The target is a thiolase C-terminal domain-containing protein: MILASEARARDLTDRPVWIRGTGQALDGFTLSSLPADYSHWPAMQRAGEDAYGMAGVGPDDVDLAEVHDCFAIAEIIAYEELGFCPKGEGGRFVEKGLSDYGGKVVVNPRGGLIGCGHPLGATGVAQACEVFWQLRGEAGSRQVPGAEIGLTHNNSGMGEHVVVIYGREAA

The starting binder is a nanobody, numbered sequentially along its chain: QVQLVESGGGLVQPGGSLRLSCAASRSTFRFRPRGWYRQAPGKERESVASHISRRLTDYADSVKGRFTISRDNAKNTVYLQMNSLKPEDTAVYYCTTEDYFRGTESWGQGTQVTVSS

A model of the two together, with the target as the first chain:
Amino acid sequence: MILASEARARDLTDRPVWIRGTGQALDGFTLSSLPADYSHWPAMQRAGEDAYGMAGVGPDDVDLAEVHDCFAIAEIIAYEELGFCPKGEGGRFVEKGLSDYGGKVVVNPRGGLIGCGHPLGATGVAQACEVFWQLRGEAGSRQVPGAEIGLTHNNSGMGEHVVVIYGREAA
Amino acid sequence: QVQLVESGGGLVQPGGSLRLSCAASRSTFRFRPRGWYRQAPGKERESVASHISRRLTDYADSVKGRFTISRDNAKNTVYLQMNSLKPEDTAVYYCTTEDYFRGTESWGQGTQVTVSS
């Protein structure tokens, strides 16, 4: 993956992918300090809010998302904390197919961490690469039609959450 | 706090069309209208269109193929195009927004749609 300044991006390609917003937050420092209620991740929510605000877009603008789903339920929680659906509605969101192709937002087109593995230190880059390919129309059989806005979410396992929002167009 | 203003209601003959607008008073993403509901006299409020987003709107079966959502994010406005109107579509139509991050919900005052010959 290659990062470029705005000034260099158009010299390197006629189809850059723009980082439009970022957010980072921490819920707790240690795993033992995490709340017993794993259905709510305030740091993910705050990181998402900051990223959306910086990018000038909202959850209803996101075409695809690569979210950190280290547990089976983590993806469902991410739908709610990233604002794709109301709190408590994540399971119904999945049941209605709203997070799949033809739905509201395509989440984890590579099958997520469960489907493609979770190599420590490489997961965030793999997520960003998928969004890059998607926004260029280069994702092959995984291609989300008309993708313009993508999101990546990563969790350090220590309660730190990072959200990045990408655009086919600069703001 | 956000104000939602519905407009475009009125009296129309069966088979006619109306275009409703829902404008939000604030421009941030969390206050964008995300749903349309209606309430006919003596009936419960029911969803017309929900999960309004860039890729998908979840329409009630009774309006699929006749009603269409469009959005103007620059104006913080969602439009409901209603075609092939039937007397059964007579109701007060409300738009809604929800701040999913704070769990708050806002509703407009509603606009009357009457379909009658």

The site spans helices and loops of the target. Acidic residues (E49, D60, D61, D63, E148) surround a less polar surface that includes Y52, V57, P59, L82 and G83, with K87 and K104 adding positive charge. Every structure and effect here is predicted, and none rests on a binding measurement. Each step makes swaps in the binder and is compared with the running best, initially the starting design.

Evaluate F31→I/E98→R: is the predicted binder better, worse or equivalent? Worse. Position 31 in CDR1 makes no lasting contact either way, and position 98 in CDR3 only grazes target P86, whatever its charge. Binder R32 and I52 even gain hydrogen bonds, so the contacts leave the loss unexplained. The starting design stays.

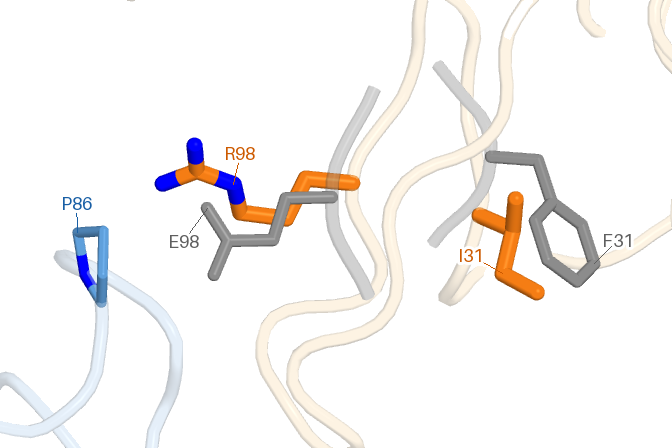
F31→I/E98→R near target P86, with old side chains gray, new ones orange and target residues blue. Each close-up shows one of several predicted models, with close polar atoms joined by dashes; only those that persist from model to model count as bonds in the text.

Is F29→I/R32→D a predicted upgrade over the running best? No, it's a downgrade. In CDR1, F29 lies against target Y52, V57, G58 and P59, while R32 forms a salt bridge with target D61. The variant cannot be placed reliably. Losing the ring could hurt, as could setting one acid against another.

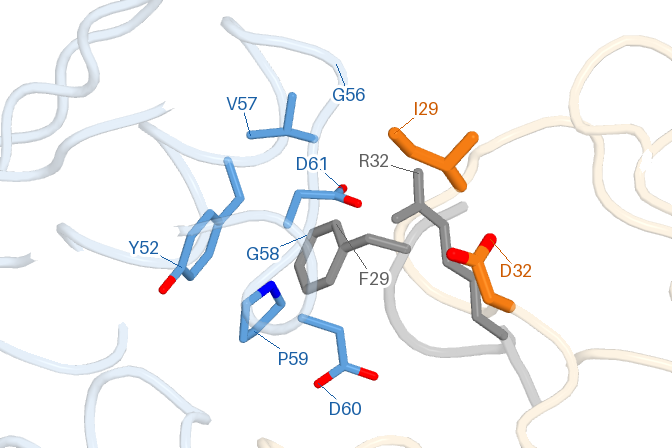
F29→I/R32→D with target Y52, V57, P59 and D61.

Should I expect I52→F/Y100→N to leave binding intact, or change it? Leave it about intact, so neither swap is kept. Position 52 in CDR2 stays peripheral. In CDR3, Y100 rests on target G83, C85 and P86, whereas asparagine meets P59 and G83 and hydrogen-bonds to D60 and the G83 backbone. Those bonds may offset losses such as binder R30's salt bridge to target E49.

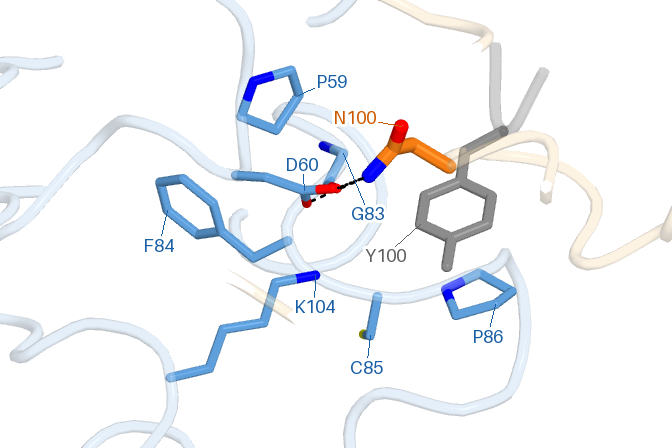
Y100→N with target P59, D60, G83 and P86.

Evaluate F29→R/R32→H: better, worse or equivalent in prediction? Far worse, with no trustworthy pose. A charge replaces the ring on a largely nonpolar patch, and the shorter, mostly neutral histidine probably cannot maintain the salt bridge to target D61.

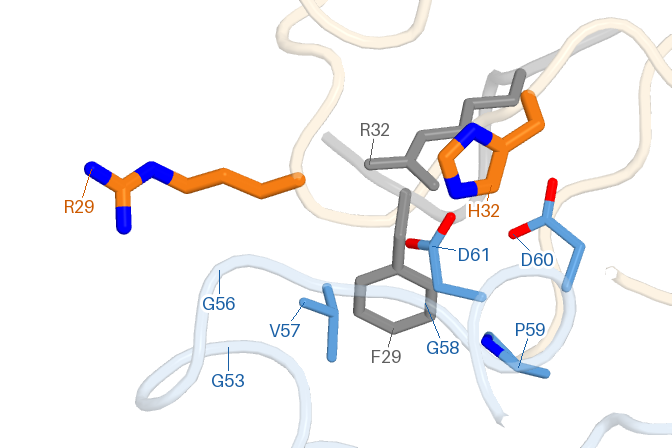
F29→R/R32→H laid onto the earlier pose, with target V57, P59 and D61.

Is D58→Y/Y100→K an upgrade for predicted binding? No, it's a downgrade, and the pose is uncertain. D58 in CDR2 gives up the charge that pairs with target K96, while a flexible lysine replaces the ring beside target P86. Either could be responsible.

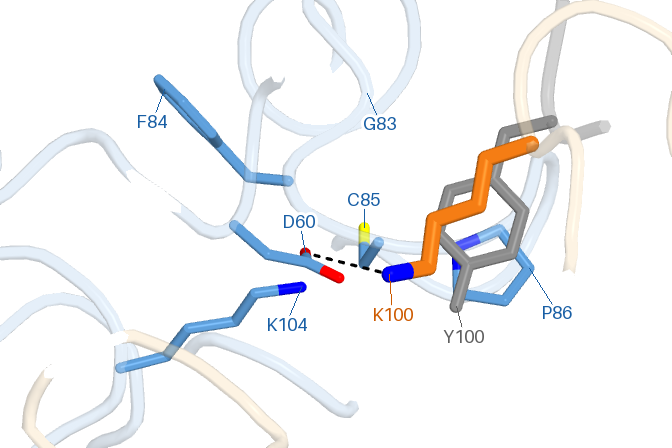
Y100→K with target G83, C85, P86 and K104.

Should I expect R55→N/Y100→F to preserve binding, or change it? Change it, for the worse, leaving no dependable pose. R55 in CDR2 pairs with target D63 and hydrogen-bonds to the P145 backbone. Asparagine lacks its charge and reach, which seems a greater disturbance than removing a hydroxyl at 100.

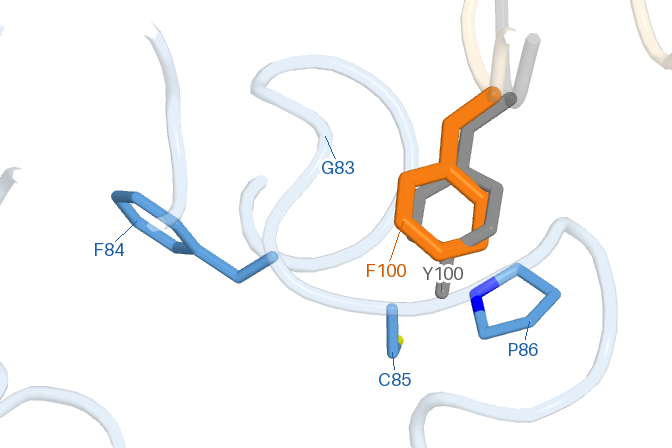
Y100→F with target G83, C85 and P86.

Evaluate R30→Y/S53→W: is the modelled binder better, worse or equivalent? Worse, and its placement is unclear. R30 in CDR1 loses the charge that pairs with target E49. The small S53 in CDR2 nestles against target D60 and K104, where tryptophan may not fit.

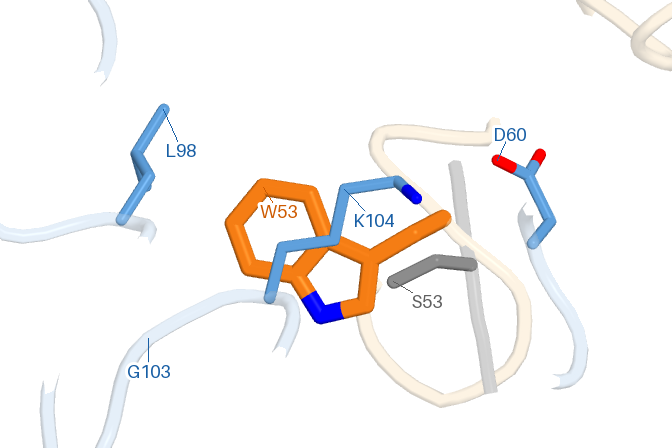
S53→W with target D60, L98 and K104.

Is R54→N/L56→D a predicted upgrade? No, it's a large downgrade with no settled pose. In CDR2, R54 forms salt bridges with target D63 and E148, and L56 leans on target G103 and K104. Removing a positive charge and adding a negative one probably suits this acidic neighbourhood poorly.

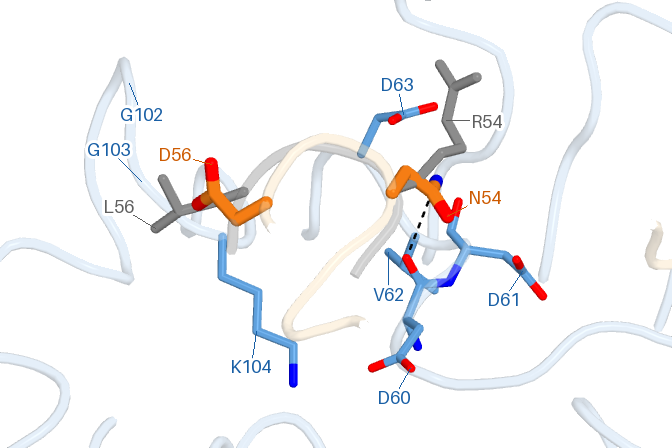
R54→N/L56→D with target D60, D63, G103 and K104.

Should I expect F29→L/R54→A to leave binding as it is? No, expect a change for the worse, with an unresolved pose. Leucine is hydrophobic but offers target Y52 and P59 no flat ring, and alanine cannot replace either salt bridge of binder R54. Their shares of the loss cannot be separated.

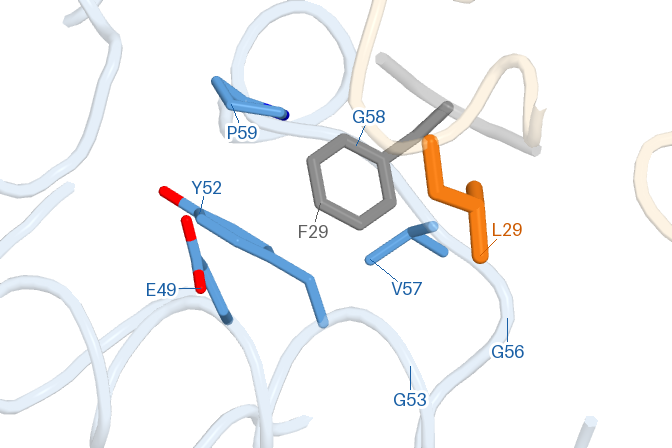
F29→L with target Y52, V57, G58 and P59.

Evaluate H51→Y/I52→H: better, worse or equivalent predicted binding? About equivalent, so the starting design stays. Position 51 in CDR2 trades contact with target L98 for a glancing touch on D60, and position 52 remains marginal. A few contacts slip elsewhere, but both positions appear to tolerate these rings.

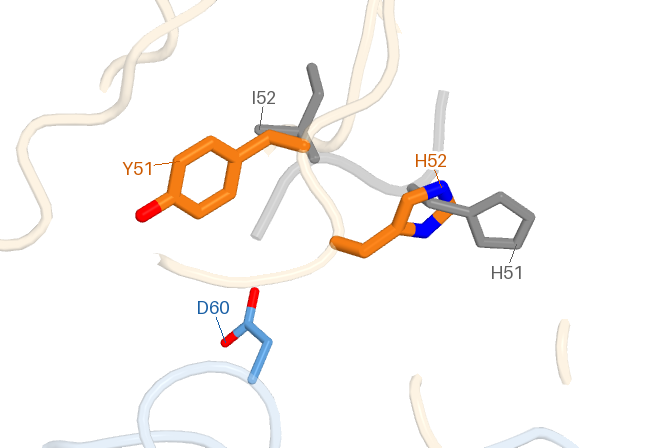
H51→Y/I52→H with target D60, the old binder laid onto the new pose.

Is S53→T/F101→I an upgrade in modelled binding? No, it's a downgrade, without a reliable pose. F101 in CDR3 sits among target Q45, E49, Y52, E81, L82 and G83, a broad surface that branched isoleucine may fill poorly. Threonine could also crowd position 53.

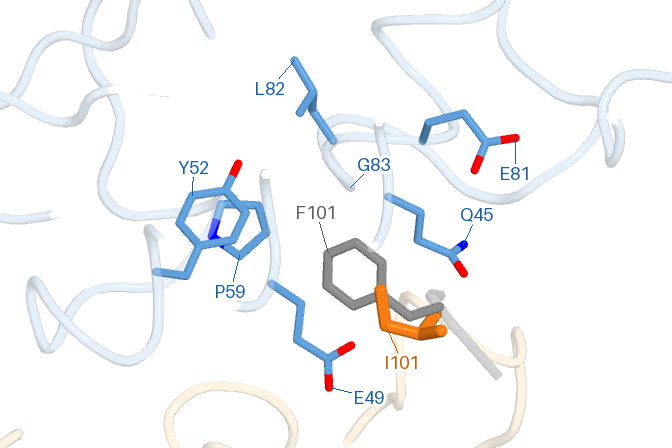
F101→I with target Q45, E49, Y52 and L82.

Should I expect F101→E/R102→H to leave binding intact, or change it? Change it, for the worse, and the pose becomes doubtful. Glutamate brings negative charge to a spot flanked by target E49 and E81. Histidine probably also forfeits the salt bridge from binder R102, in CDR3, to target E49.

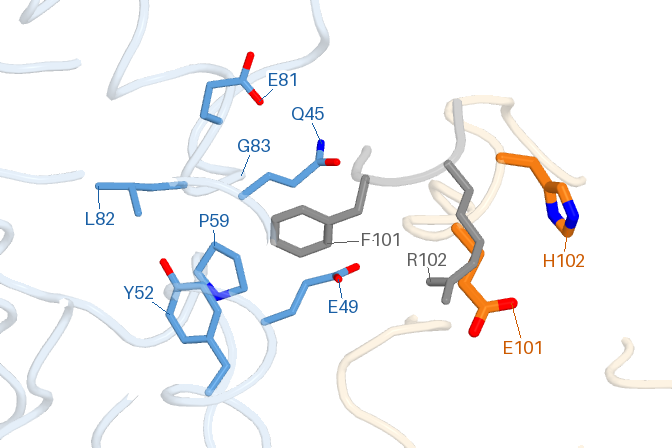
F101→E/R102→H laid onto the earlier pose, with target E49, Y52 and E81.

Evaluate Y100→L/F101→Y: is the predicted binder better, worse or equivalent? Worse, with no convincing placement. Position 100 loses its ring beside target P86, and position 101 gains a hydroxyl that may be hard to accommodate near target E81 and L82.

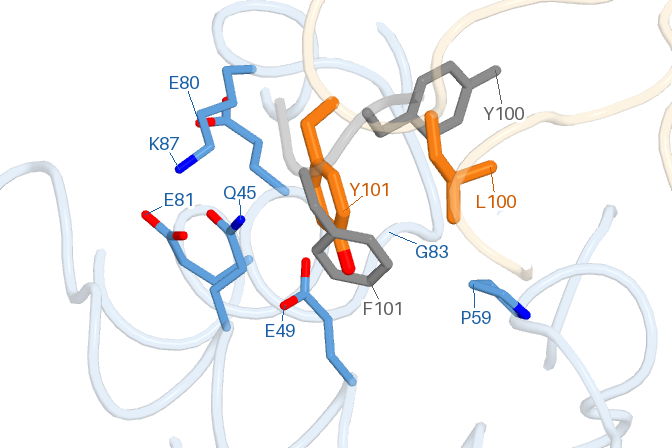
Y100→L/F101→Y with target Q45, E49, E81 and G83.

Is F29→W/Y100→F a predicted upgrade over the running best? Yes, and it becomes the new running best. W29 keeps the contacts with target Y52, V57, G58 and P59 and adds a hydrogen bond to the V57 backbone, which its indole NH can donate. F100 retains tyrosine's contacts, and binder F101 now reaches target P59. The extra bond suggests a role for tryptophan, though neither swap is tested alone.

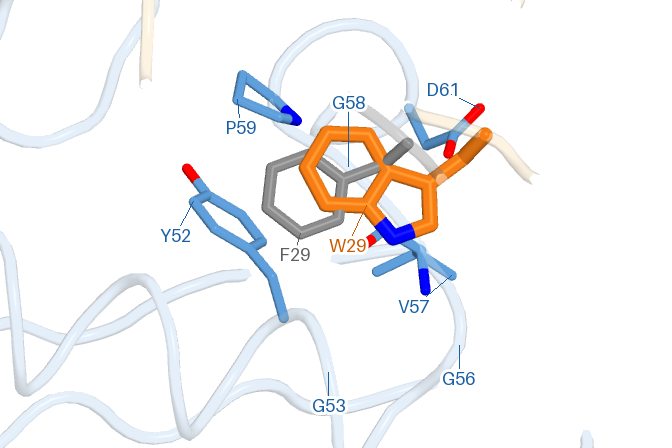
F29→W with target Y52, V57, G58 and P59.

Should I expect S53→A/R102→G to preserve binding, or change it? Change it, for the worse, so both are dropped. Alanine still touches target K104 but loses D60, and glycine gives up the salt bridge to target E49. Binder R55 and F101 also lose hydrogen bonds, hinting that both loops loosen.

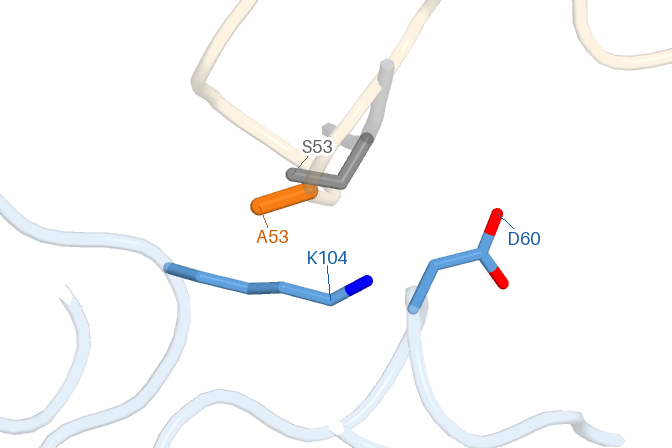
S53→A with target D60 and K104.

Evaluate W29→L/H51→N: better, worse or equivalent in prediction? Far worse, with no credible pose. Leucine has neither the ring nor the donor for the target V57 backbone. In the running best, H51 contacts target C85, F93 and K104 and hydrogen-bonds to the lysine, a role the smaller asparagine may not fill.

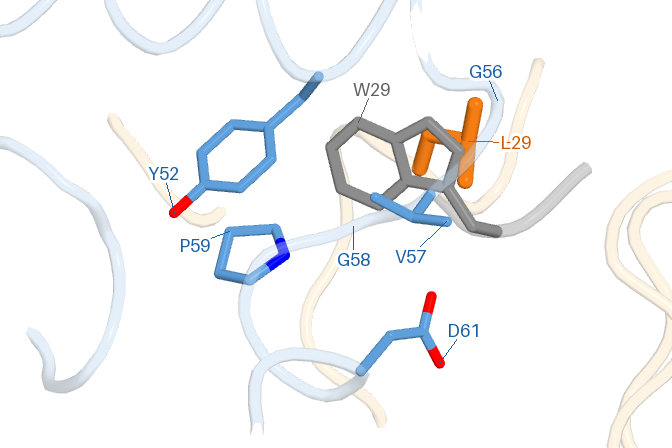
W29→L with target Y52, V57 and P59.

Is E98→R/R102→Y an upgrade for predicted binding? Yes, a large one, and both swaps are kept. E98 has no lasting contact, whereas R98 forms a salt bridge with target E89. Y102 trades the bridge to target E49 for contact with K87, and binder W29 now touches E49, though binder R34 loses a bridge to target D60. R98 finds no such partner in the first step, so its value probably depends on the other swaps.

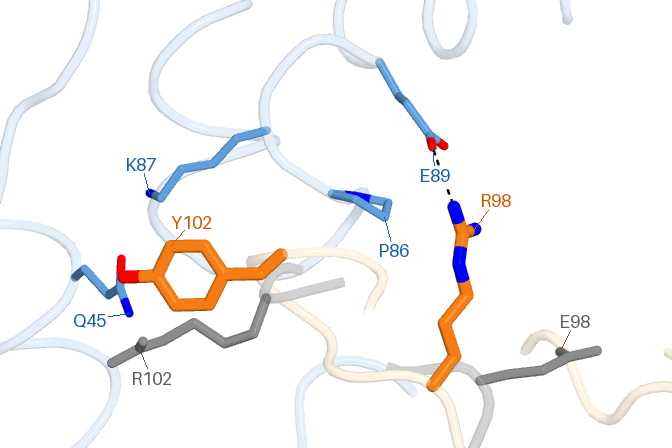
E98→R/R102→Y with target Q45, P86, K87 and E89, the old binder laid onto the new pose.

The overall best carries F29→W/E98→R/Y100→F/R102→Y and is predicted to bind far better than the start, with moderate confidence in its interface: QVQLVESGGGLVQPGGSLRLSCAASRSTWRFRPRGWYRQAPGKERESVASHISRRLTDYADSVKGRFTISRDNAKNTVYLQMNSLKPEDTAVYYCTTRDFFYGTESWGQGTQVTVSS

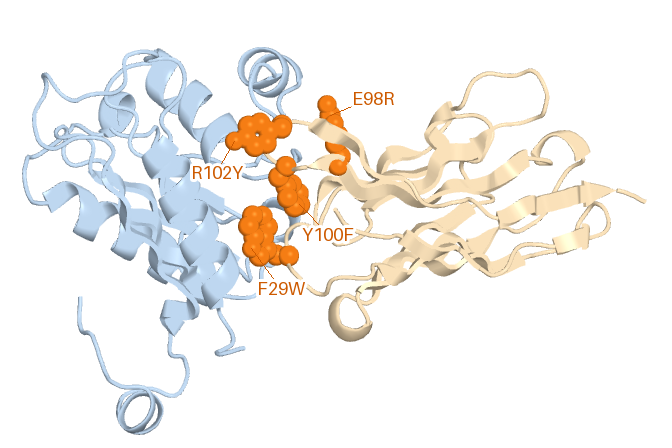
The final complex, with the target pale blue, the binder pale orange and the changed side chains as orange spheres.

The predictions favor aromatic anchors surrounded by positive charge, although paired swaps make each position's role an inference. On the binder, they favor tryptophan at 29 against target Y52 and P59, and phenylalanine at 101 beside target L82 and G83. Binder arginines meet the target's acids: R30 with E49, R32 with D61, R54 with D63 and E148, R55 with D63, framework R71 with D60 and D61, and R98 with E89. Phenylalanine suits binder position 100, where asparagine also seems tolerated, and tyrosine suits 102 when paired with R98. Serine at 53 and leucine at 56 are best retained against target K104, while binder position 52 looks permissive. Avoid aliphatic or charged replacements for the anchors at 29 and 101, stripping the CDR1 and CDR2 arginines, and adding acids opposite the target's own.